The target was an anti-sigma factor from Myxococcota. Its binding site was a surface of β-strands and adjoining loops, and the binder was a nanobody of 118 residues. All structures and binding outcomes described here were computed, and none was measured experimentally.

Target sequence: MKTIRHSLLAAALFALVGCGGSSYHLLGRGQAAGTDAQLQVASVAGDNRRVDLDVQHLPPPNRLGAGFETYHVWIAPAGGTPVLAGRLHYDADDRRGRLTTITPHDNFRIMVTPEPRGSSYPTGQVVLEHYVGG

Starting nanobody: EVQLVESGGGLVQPGGSLRLSCAASGYTFEDYANGWYRQAPGKGREFVAAIYPGGGTLYADSVKGRFTISRDNSKNTVYLQMNSLRAEDTAVYYCAAAVNVRGSGFYWGQGTQVTVSS

This is the structural model for those sequences.
Amino acid sequence: MKTIRHSLLAAALFALVGCGGSSYHLLGRGQAAGTDAQLQVASVAGDNRRVDLDVQHLPPPNRLGAGFETYHVWIAPAGGTPVLAGRLHYDADDRRGRLTTITPHDNFRIMVTPEPRGSSYPTGQVVLEHYVGG
Amino acid sequence: EVQLVESGGGLVQPGGSLRLSCAASGYTFEDYANGWYRQAPGKGREFVAAIYPGGGTLYADSVKGRFTISRDNSKNTVYLQMNSLRAEDTAVYYCAAAVNVRGSGFYWGQGTQVTVSS
């Protein structure tokens, strides 16, 4: 099942946004069904956006496939190529992943995939995805 | 404990060059975005440059073509090469790391002074 339905729910969550940022609740898919994520996007100096991702109930990456060591977080502008924005800090005891990063884009797709550590492009299936913008 | 320690600041003439270094510790350096901000007297903190884990870079328009950010993962160090310096580049330069370990998002160094003056 695609995450397009989550876009409608994300629009409802936009109604609660205060000054200085947006908050979204993302649901995992595929092998990460049951995963929940909170995505916060706030303006920072220099027309950049601070992006905070907090993911709970996230299985260890090696359970999603042999050779997967980390979760990579990708940001792509509309119509653009994904950039590796960071790797989740994963706590196996809590099954929780976190990342803070930045982007210059007002409109972007954020995606999370399990990956070999050295991967420079997405090779795993997307487990979380959300479009920010509008 | 996340620590960021800047070095390489100083006094330089217009048109000159400086290279700033930032030694990072207390987190997995290669996993996160790192960058530089600056603050001139009486002004707010201004974005200068950032580098992502995959090598992607961002620059403020005011420094494009003159400044180059780079990183050395084996030394846990981010660099800012500043060429063709101008008086308006005078500022305290801060290393920044976008790291979310136990809920904190941005960490800053103590800053290093760069002064561009004849």
């Amino acid at each position: 099942m695609k995450t397009i339905r989550h876009s409608l729910l994300a629009a409802a969550l936009f109604a609660l946004v205060g000054c200085g940022g947006s908050s979204y609740h993302l649901l995992g898919r595929g092998q990460a069904a049951g995963t929940d994520a909170q995505l916060q996007v706030a303006s920072v100096a220099g027309d950049n956006r601070r992006v905070d991702l907090d993911v709970q109930h996230l299985p260890p990456p090696n359970r999603l496939g042999a050779g997967f060591e980390t979760y990579h977080v990708w940001i792509a502008p509309a119509g653009g190529t994904p950039v590796l924005a960071g790797r989740l800090h994963y706590d196996a005891d809590d099954r929780r992943g976190r990342l803070t990063t930045i982007t210059p884009h007002d409109n972007f797709r954020i995606m999370v995939t399990p990956e070999p550590r050295g991967s420079s492009y997405p090779t795993g299936q997307v487990v979380l995805e959300h479009y920010v913008g509008g | 404990e996340v620590q960021l320690v800047e070095s390489g600041g100083g006094l330089v003439q217009p048109g000159g060059s400086l290279r700033l270094s930032c030694a990072a510790s207390g987190y997995t350096f290669e996993d996160y975005a790192n960058g530089w901000y600056r603050q001139a007297p009486g002004k707010g903190r201004e974005f200068v440059a950032a580098i992502y884990p995959g090598g992607g870079t961002l620059y403020a328009d005011s420094v494009k073509g003159r400044f180059t950010i780079s990183r050395d993962n084996s030394k846990n160090t981010v660099y800012l090469q500043m060429n063709s310096l101008r008086a308006e580049d005078t500022a305290v330069y801060y290393c920044a790391a976008a790291v979310n370990v136990r809920g904190s998002g941005f960490y800053w160094g103590q800053g290093t002074q760069v002064t561009v003056s004849s």

Residues are numbered sequentially along each chain, not by an antibody scheme. At the start, all three of the nanobody's binding loops met the target. In CDR1, Glu30 and Asp31 engaged target Arg87 and Arg117. In CDR2, Tyr52 and Pro53 covered target Val83 to Gly86, while CDR3 lay along target Arg98 to Ile102.

Trial 1 introduced Y52V and gave a large predicted loss. Binder Tyr52 had rested against target Val83 and Ala85 and hydrogen-bonded to the backbone of Ile102. Valine, shorter and without a hydroxyl, only grazed this patch, and the nanobody shifted. The position appeared to need tyrosine's reach.

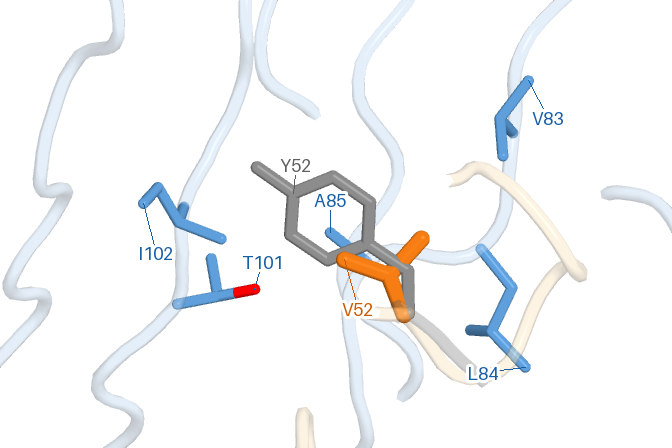
Y52V is shown near target Val83, Ala85 and Ile102, with the old side chain gray, the new one orange and target residues blue. Only one of the repeated predictions is pictured each time, with dashes for its possible hydrogen bonds; a bond that most other predictions lack is treated as absent in the text.

In trial 2, A98Y and V99Q together sharply decreased predicted affinity. Binder Ala98 had sat against target Thr100 and Thr101, while Val99 only brushed Thr100. The variant could not be placed reliably. Tyrosine may have been too bulky so close to the strand, but neither mutation was tested alone.

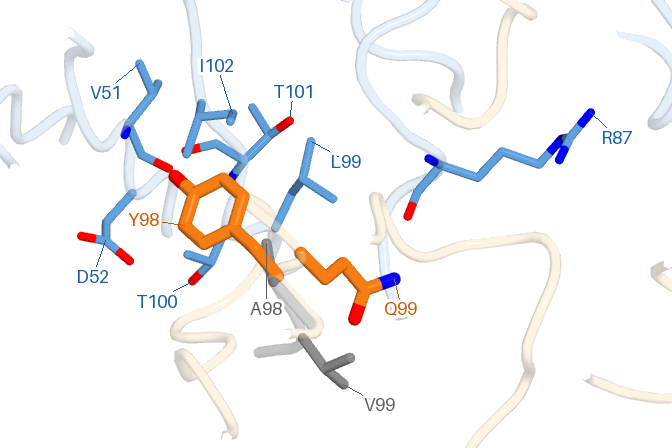
A98Y and V99Q are overlaid on the earlier pose beside target Leu99 to Ile102.

Trial 3 tested A33V, and predicted affinity increased. In CDR1, alanine had scarcely reached target Thr101, whereas valine packed against Ile102. Its added methyl groups probably buried more hydrophobic surface. This variant became the running best.

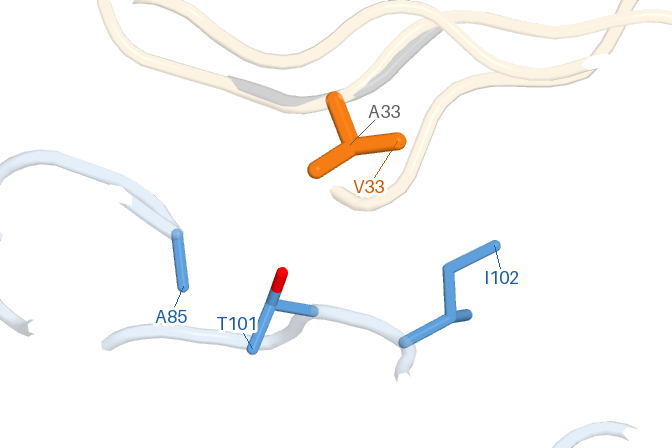
A33V is shown with target Ala85, Thr101 and Ile102.

Combining Y32W and Y52K in trial 4 brought a large predicted loss. The binder's tyrosines had contacted target Leu99 and the Val83 and Ala85 patch, respectively, and no dependable pose emerged without them. A charged lysine would plausibly suit that nonpolar patch poorly, although the larger tryptophan could also have contributed.

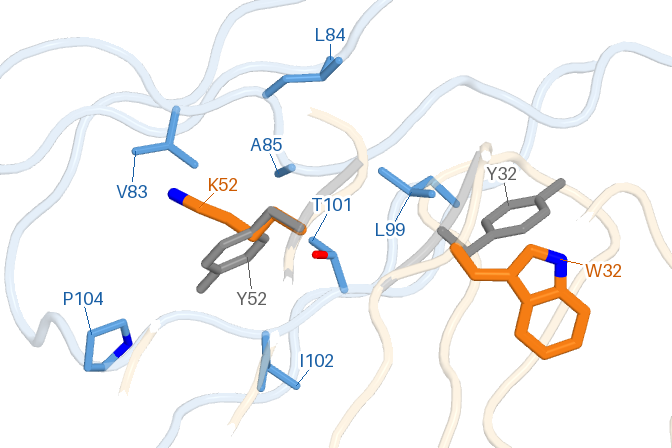
Y32W and Y52K are overlaid on the earlier pose near target Val83, Ala85, Leu99 and Ile102.

Trial 5, Y52H, greatly decreased predicted affinity. Histidine kept the hydrogen bond to the target Ile102 backbone but lost the packing on Val83 and Ala85. The nanobody moved, and its Val33 and Phe106 came away from Ile102. The hydrogen bond alone therefore seemed insufficient.

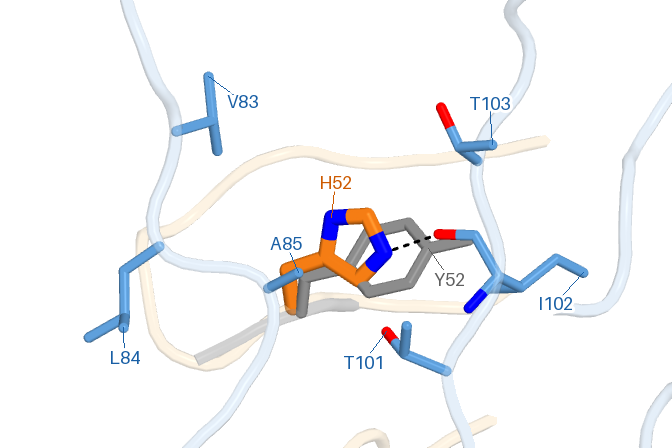
Y52H is shown between target Val83 to Ala85 and Thr101 to Thr103.

With S104V in trial 6, predicted affinity was essentially unchanged. Neither serine nor valine made a persistent target contact from this CDR3 position. Extra packing elsewhere brought no clear benefit, and the mutation was not kept.

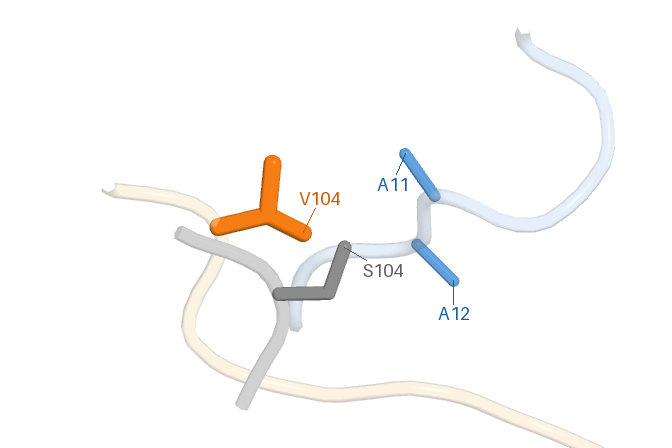
S104V is shown with target Ala11 and Ala12.

Trial 7 introduced Y32N, with no appreciable predicted gain or loss. Asparagine gave up most of tyrosine's contact with target Leu99. Meanwhile binder Val33 reached target Thr101, and binder Ser104 hydrogen-bonded to Thr100, perhaps compensating. The running best retained Tyr32.

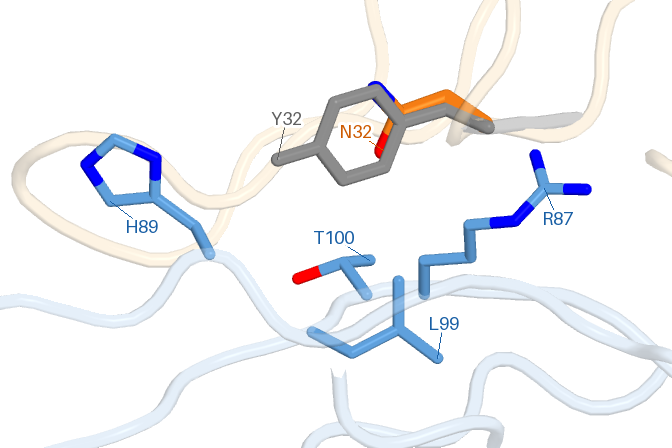
Y32N is shown among target Arg87, His89, Leu99 and Thr100.

Trial 8 paired V33A with V101D and produced a large predicted loss. Reverting position 33 removed its contact with target Ile102. Binder Val101 had packed against target His89 and made a backbone hydrogen bond to Arg98, whereas aspartate merely skimmed His89. Trial 3 suggested that the reversion explained part of the loss, but aspartate's share remained uncertain.

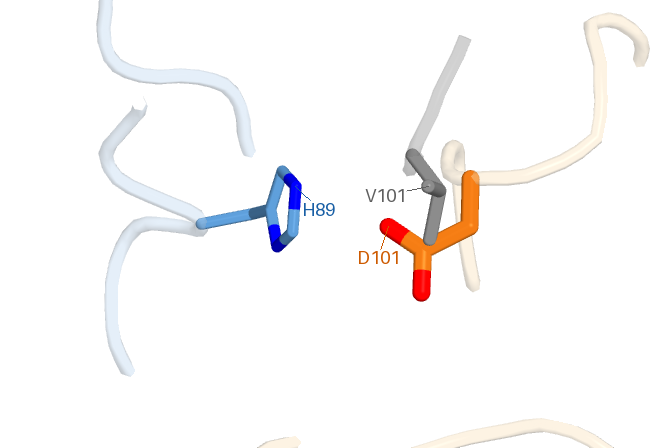
V101D is shown beside target His89.

In trial 9, D31E decreased predicted affinity steeply. Binder Asp31 had formed salt bridges with target Arg87 and Arg117, plus a backbone-to-backbone hydrogen bond with Arg87. Of these, glutamate kept only the Arg87 salt bridge, and it now leaned against His89. Neighbouring binder Glu30 also lost its backbone hydrogen bond. The charge was the same, so the extra methylene probably upset a closely fitted network.

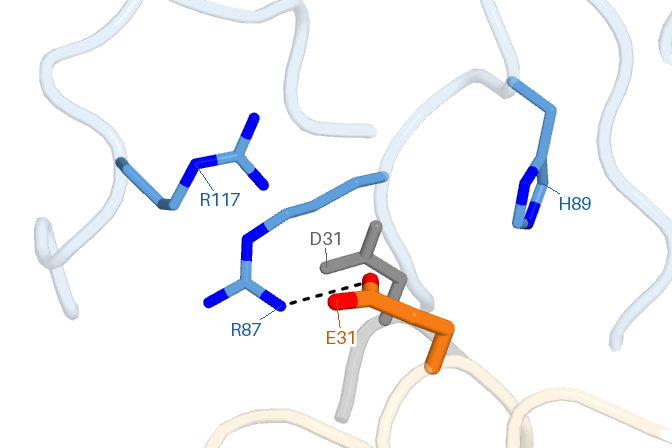
D31E is shown with target Arg87, His89 and Arg117.

G105Q, in trial 10, gave a predicted loss. Glycine had lightly touched target Arg50 and Thr100, and glutamine brushed only Arg50. Binder Ser104 actually gained hydrogen bonds to both, so the contacts did not readily explain the result.

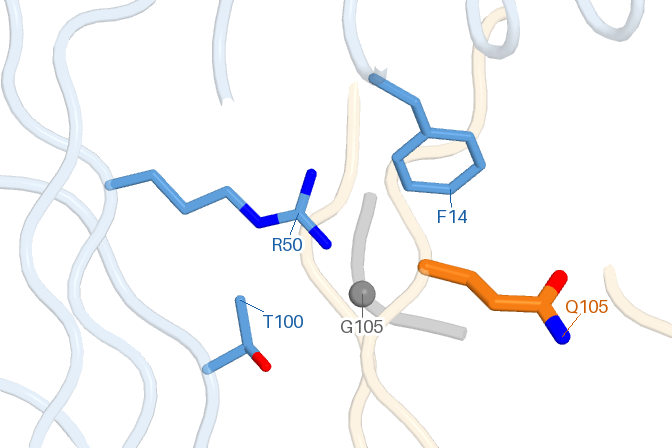
G105Q is shown with target Phe14, Arg50 and Thr100.

Trial 11 tested Y52D, and the predicted loss was large. No reliable binding arrangement was found. Aspartate lacked the ring that had covered target Val83 and Ala85, and burying its charge there would probably have been costly.

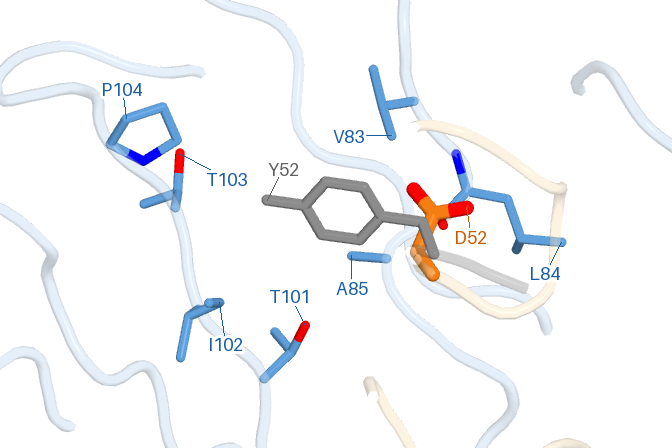
Y52D is overlaid on the earlier pose near target Val83 to Ala85 and Thr101 to Pro104.

Trial 12 combined A98V and V101E for a predicted gain. In the running best, binder Ala98 had packed only against target Thr100, while valine reached Thr101 too. Binder Glu101 stayed against target His89, although the backbone hydrogen bond to Arg98 was lost. Valine may have filled spare room, and glutamate's length may have preserved a contact that aspartate could not. Their effects were not separated, and both joined A33V in the running best.

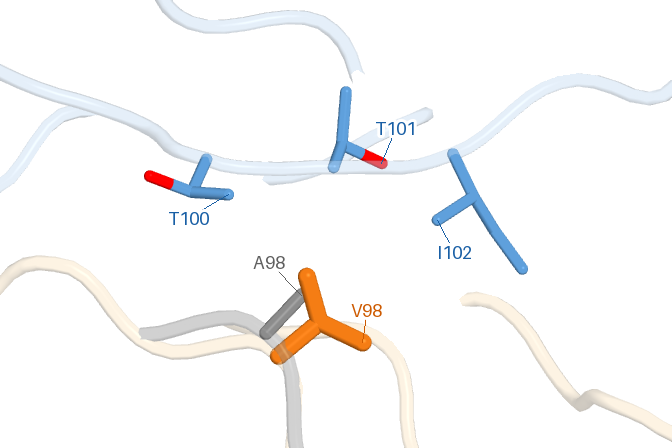
A98V is shown against target Thr100, Thr101 and Ile102.

After Y32I in trial 13, predicted affinity decreased greatly. Isoleucine lost the contact with target Leu99, and the nanobody repositioned. Binder Glu30 and Asp31 lost their backbone hydrogen bonds to target Arg87, and Asp31 its salt bridge to Arg117. Since asparagine had been tolerated earlier, ring loss alone was an unlikely cause. The β-branched isoleucine may instead have distorted CDR1.

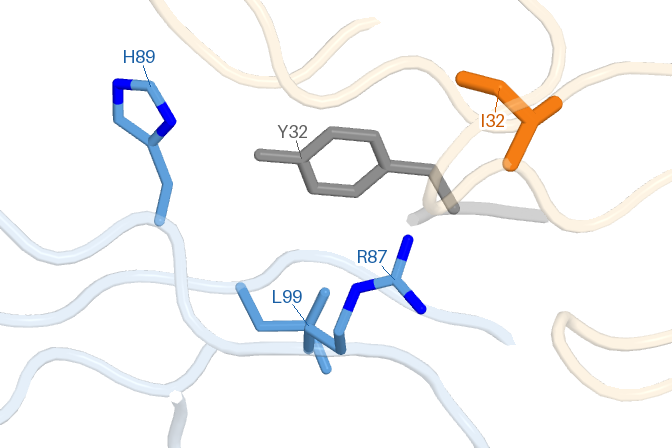
Y32I is shown with target Arg87, His89 and Leu99.

In trial 14, L58R and E101G led to a large predicted loss. Binder Leu58 had rested on target Pro104, and binder Glu101 on His89, but the variant's placement was uncertain. Either adding charge at a nonpolar contact or removing the side chain beside His89 could have been responsible.

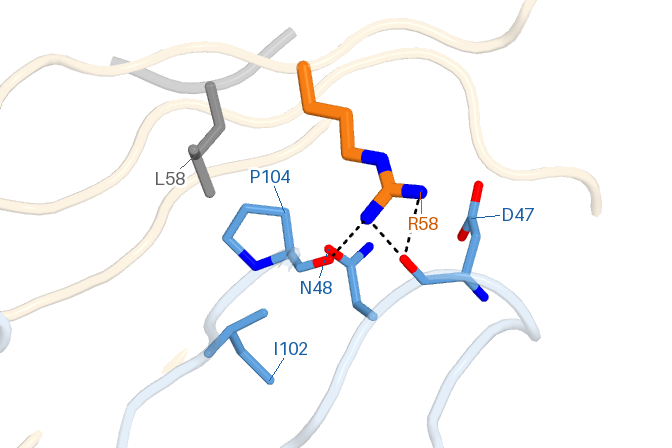
L58R is shown near target Asp47, Asn48, Ile102 and Pro104.

Trial 15, G105L, sharply decreased predicted affinity. Glycine had only skirted target Arg50 and Thr100, yet leucine left no trustworthy pose. Taken with G105Q, this suggested that CDR3 needed glycine's small size or backbone freedom here.

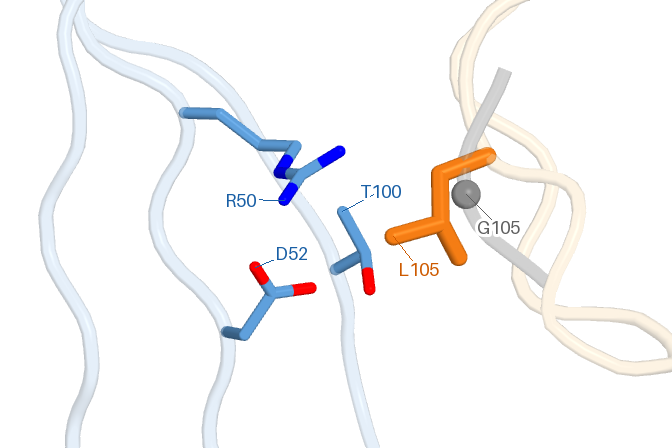
G105L is shown with target Arg50, Asp52 and Thr100.

Trial 16 introduced L58F and yielded a predicted gain. Leucine had contacted only target Pro104, whereas phenylalanine spread across Ile102, Thr103 and Pro104. Binder Val33 also gained packing on target Thr101, and binder Tyr52 on Leu84. The broad ring probably covered this largely nonpolar surface more completely, and the mutation was kept.

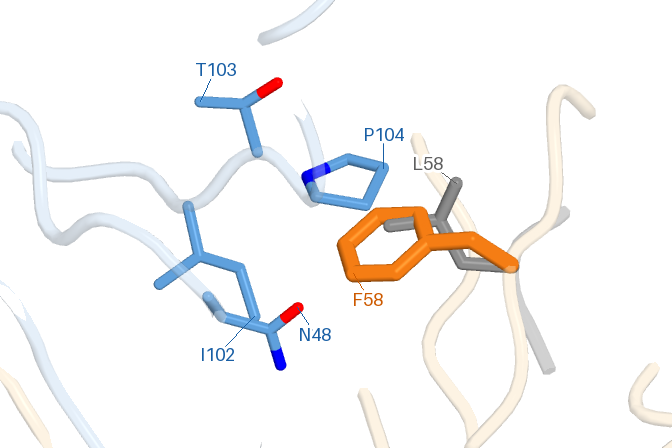
L58F is shown with target Asn48 and Ile102 to Pro104.

The overall best design carried A33V, L58F, A98V and V101E. It showed a large predicted gain over the start, and its interface was modelled with confidence.

Final nanobody: EVQLVESGGGLVQPGGSLRLSCAASGYTFEDYVNGWYRQAPGKGREFVAAIYPGGGTFYADSVKGRFTISRDNSKNTVYLQMNSLRAEDTAVYYCAAVVNERGSGFYWGQGTQVTVSS

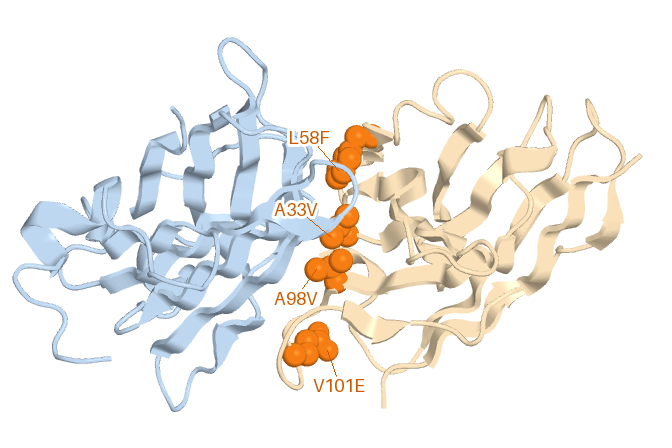
The final complex is shown with the target pale blue, the binder pale orange and the mutated side chains as orange spheres.

The predictions favored a binder that joined a precise acidic anchor to close nonpolar packing. The anchor was binder Glu30 and Asp31 against target Arg87 and Arg117, with the shorter acid preferred at 31. Binder Tyr52 supplied both a ring over target Val83 to Ala85, alongside binder Pro53, and a hydrogen bond to the Ile102 backbone. Along target Thr100 to Pro104, modestly larger hydrophobic side chains were favored: valine at binder position 33, phenylalanine at 58, and valine at 98 when paired with Glu101 beside target His89. Binder Asn100, Phe106 and framework Phe47 also made contacts but were never varied.

The predictions argued against replacing binder Tyr52 with smaller or charged residues, lengthening Asp31, placing isoleucine at 32 or enlarging Gly105. Tyrosine at 98, arginine at 58, and aspartate or glycine at 101 also warranted caution, although each was tested only alongside another mutation.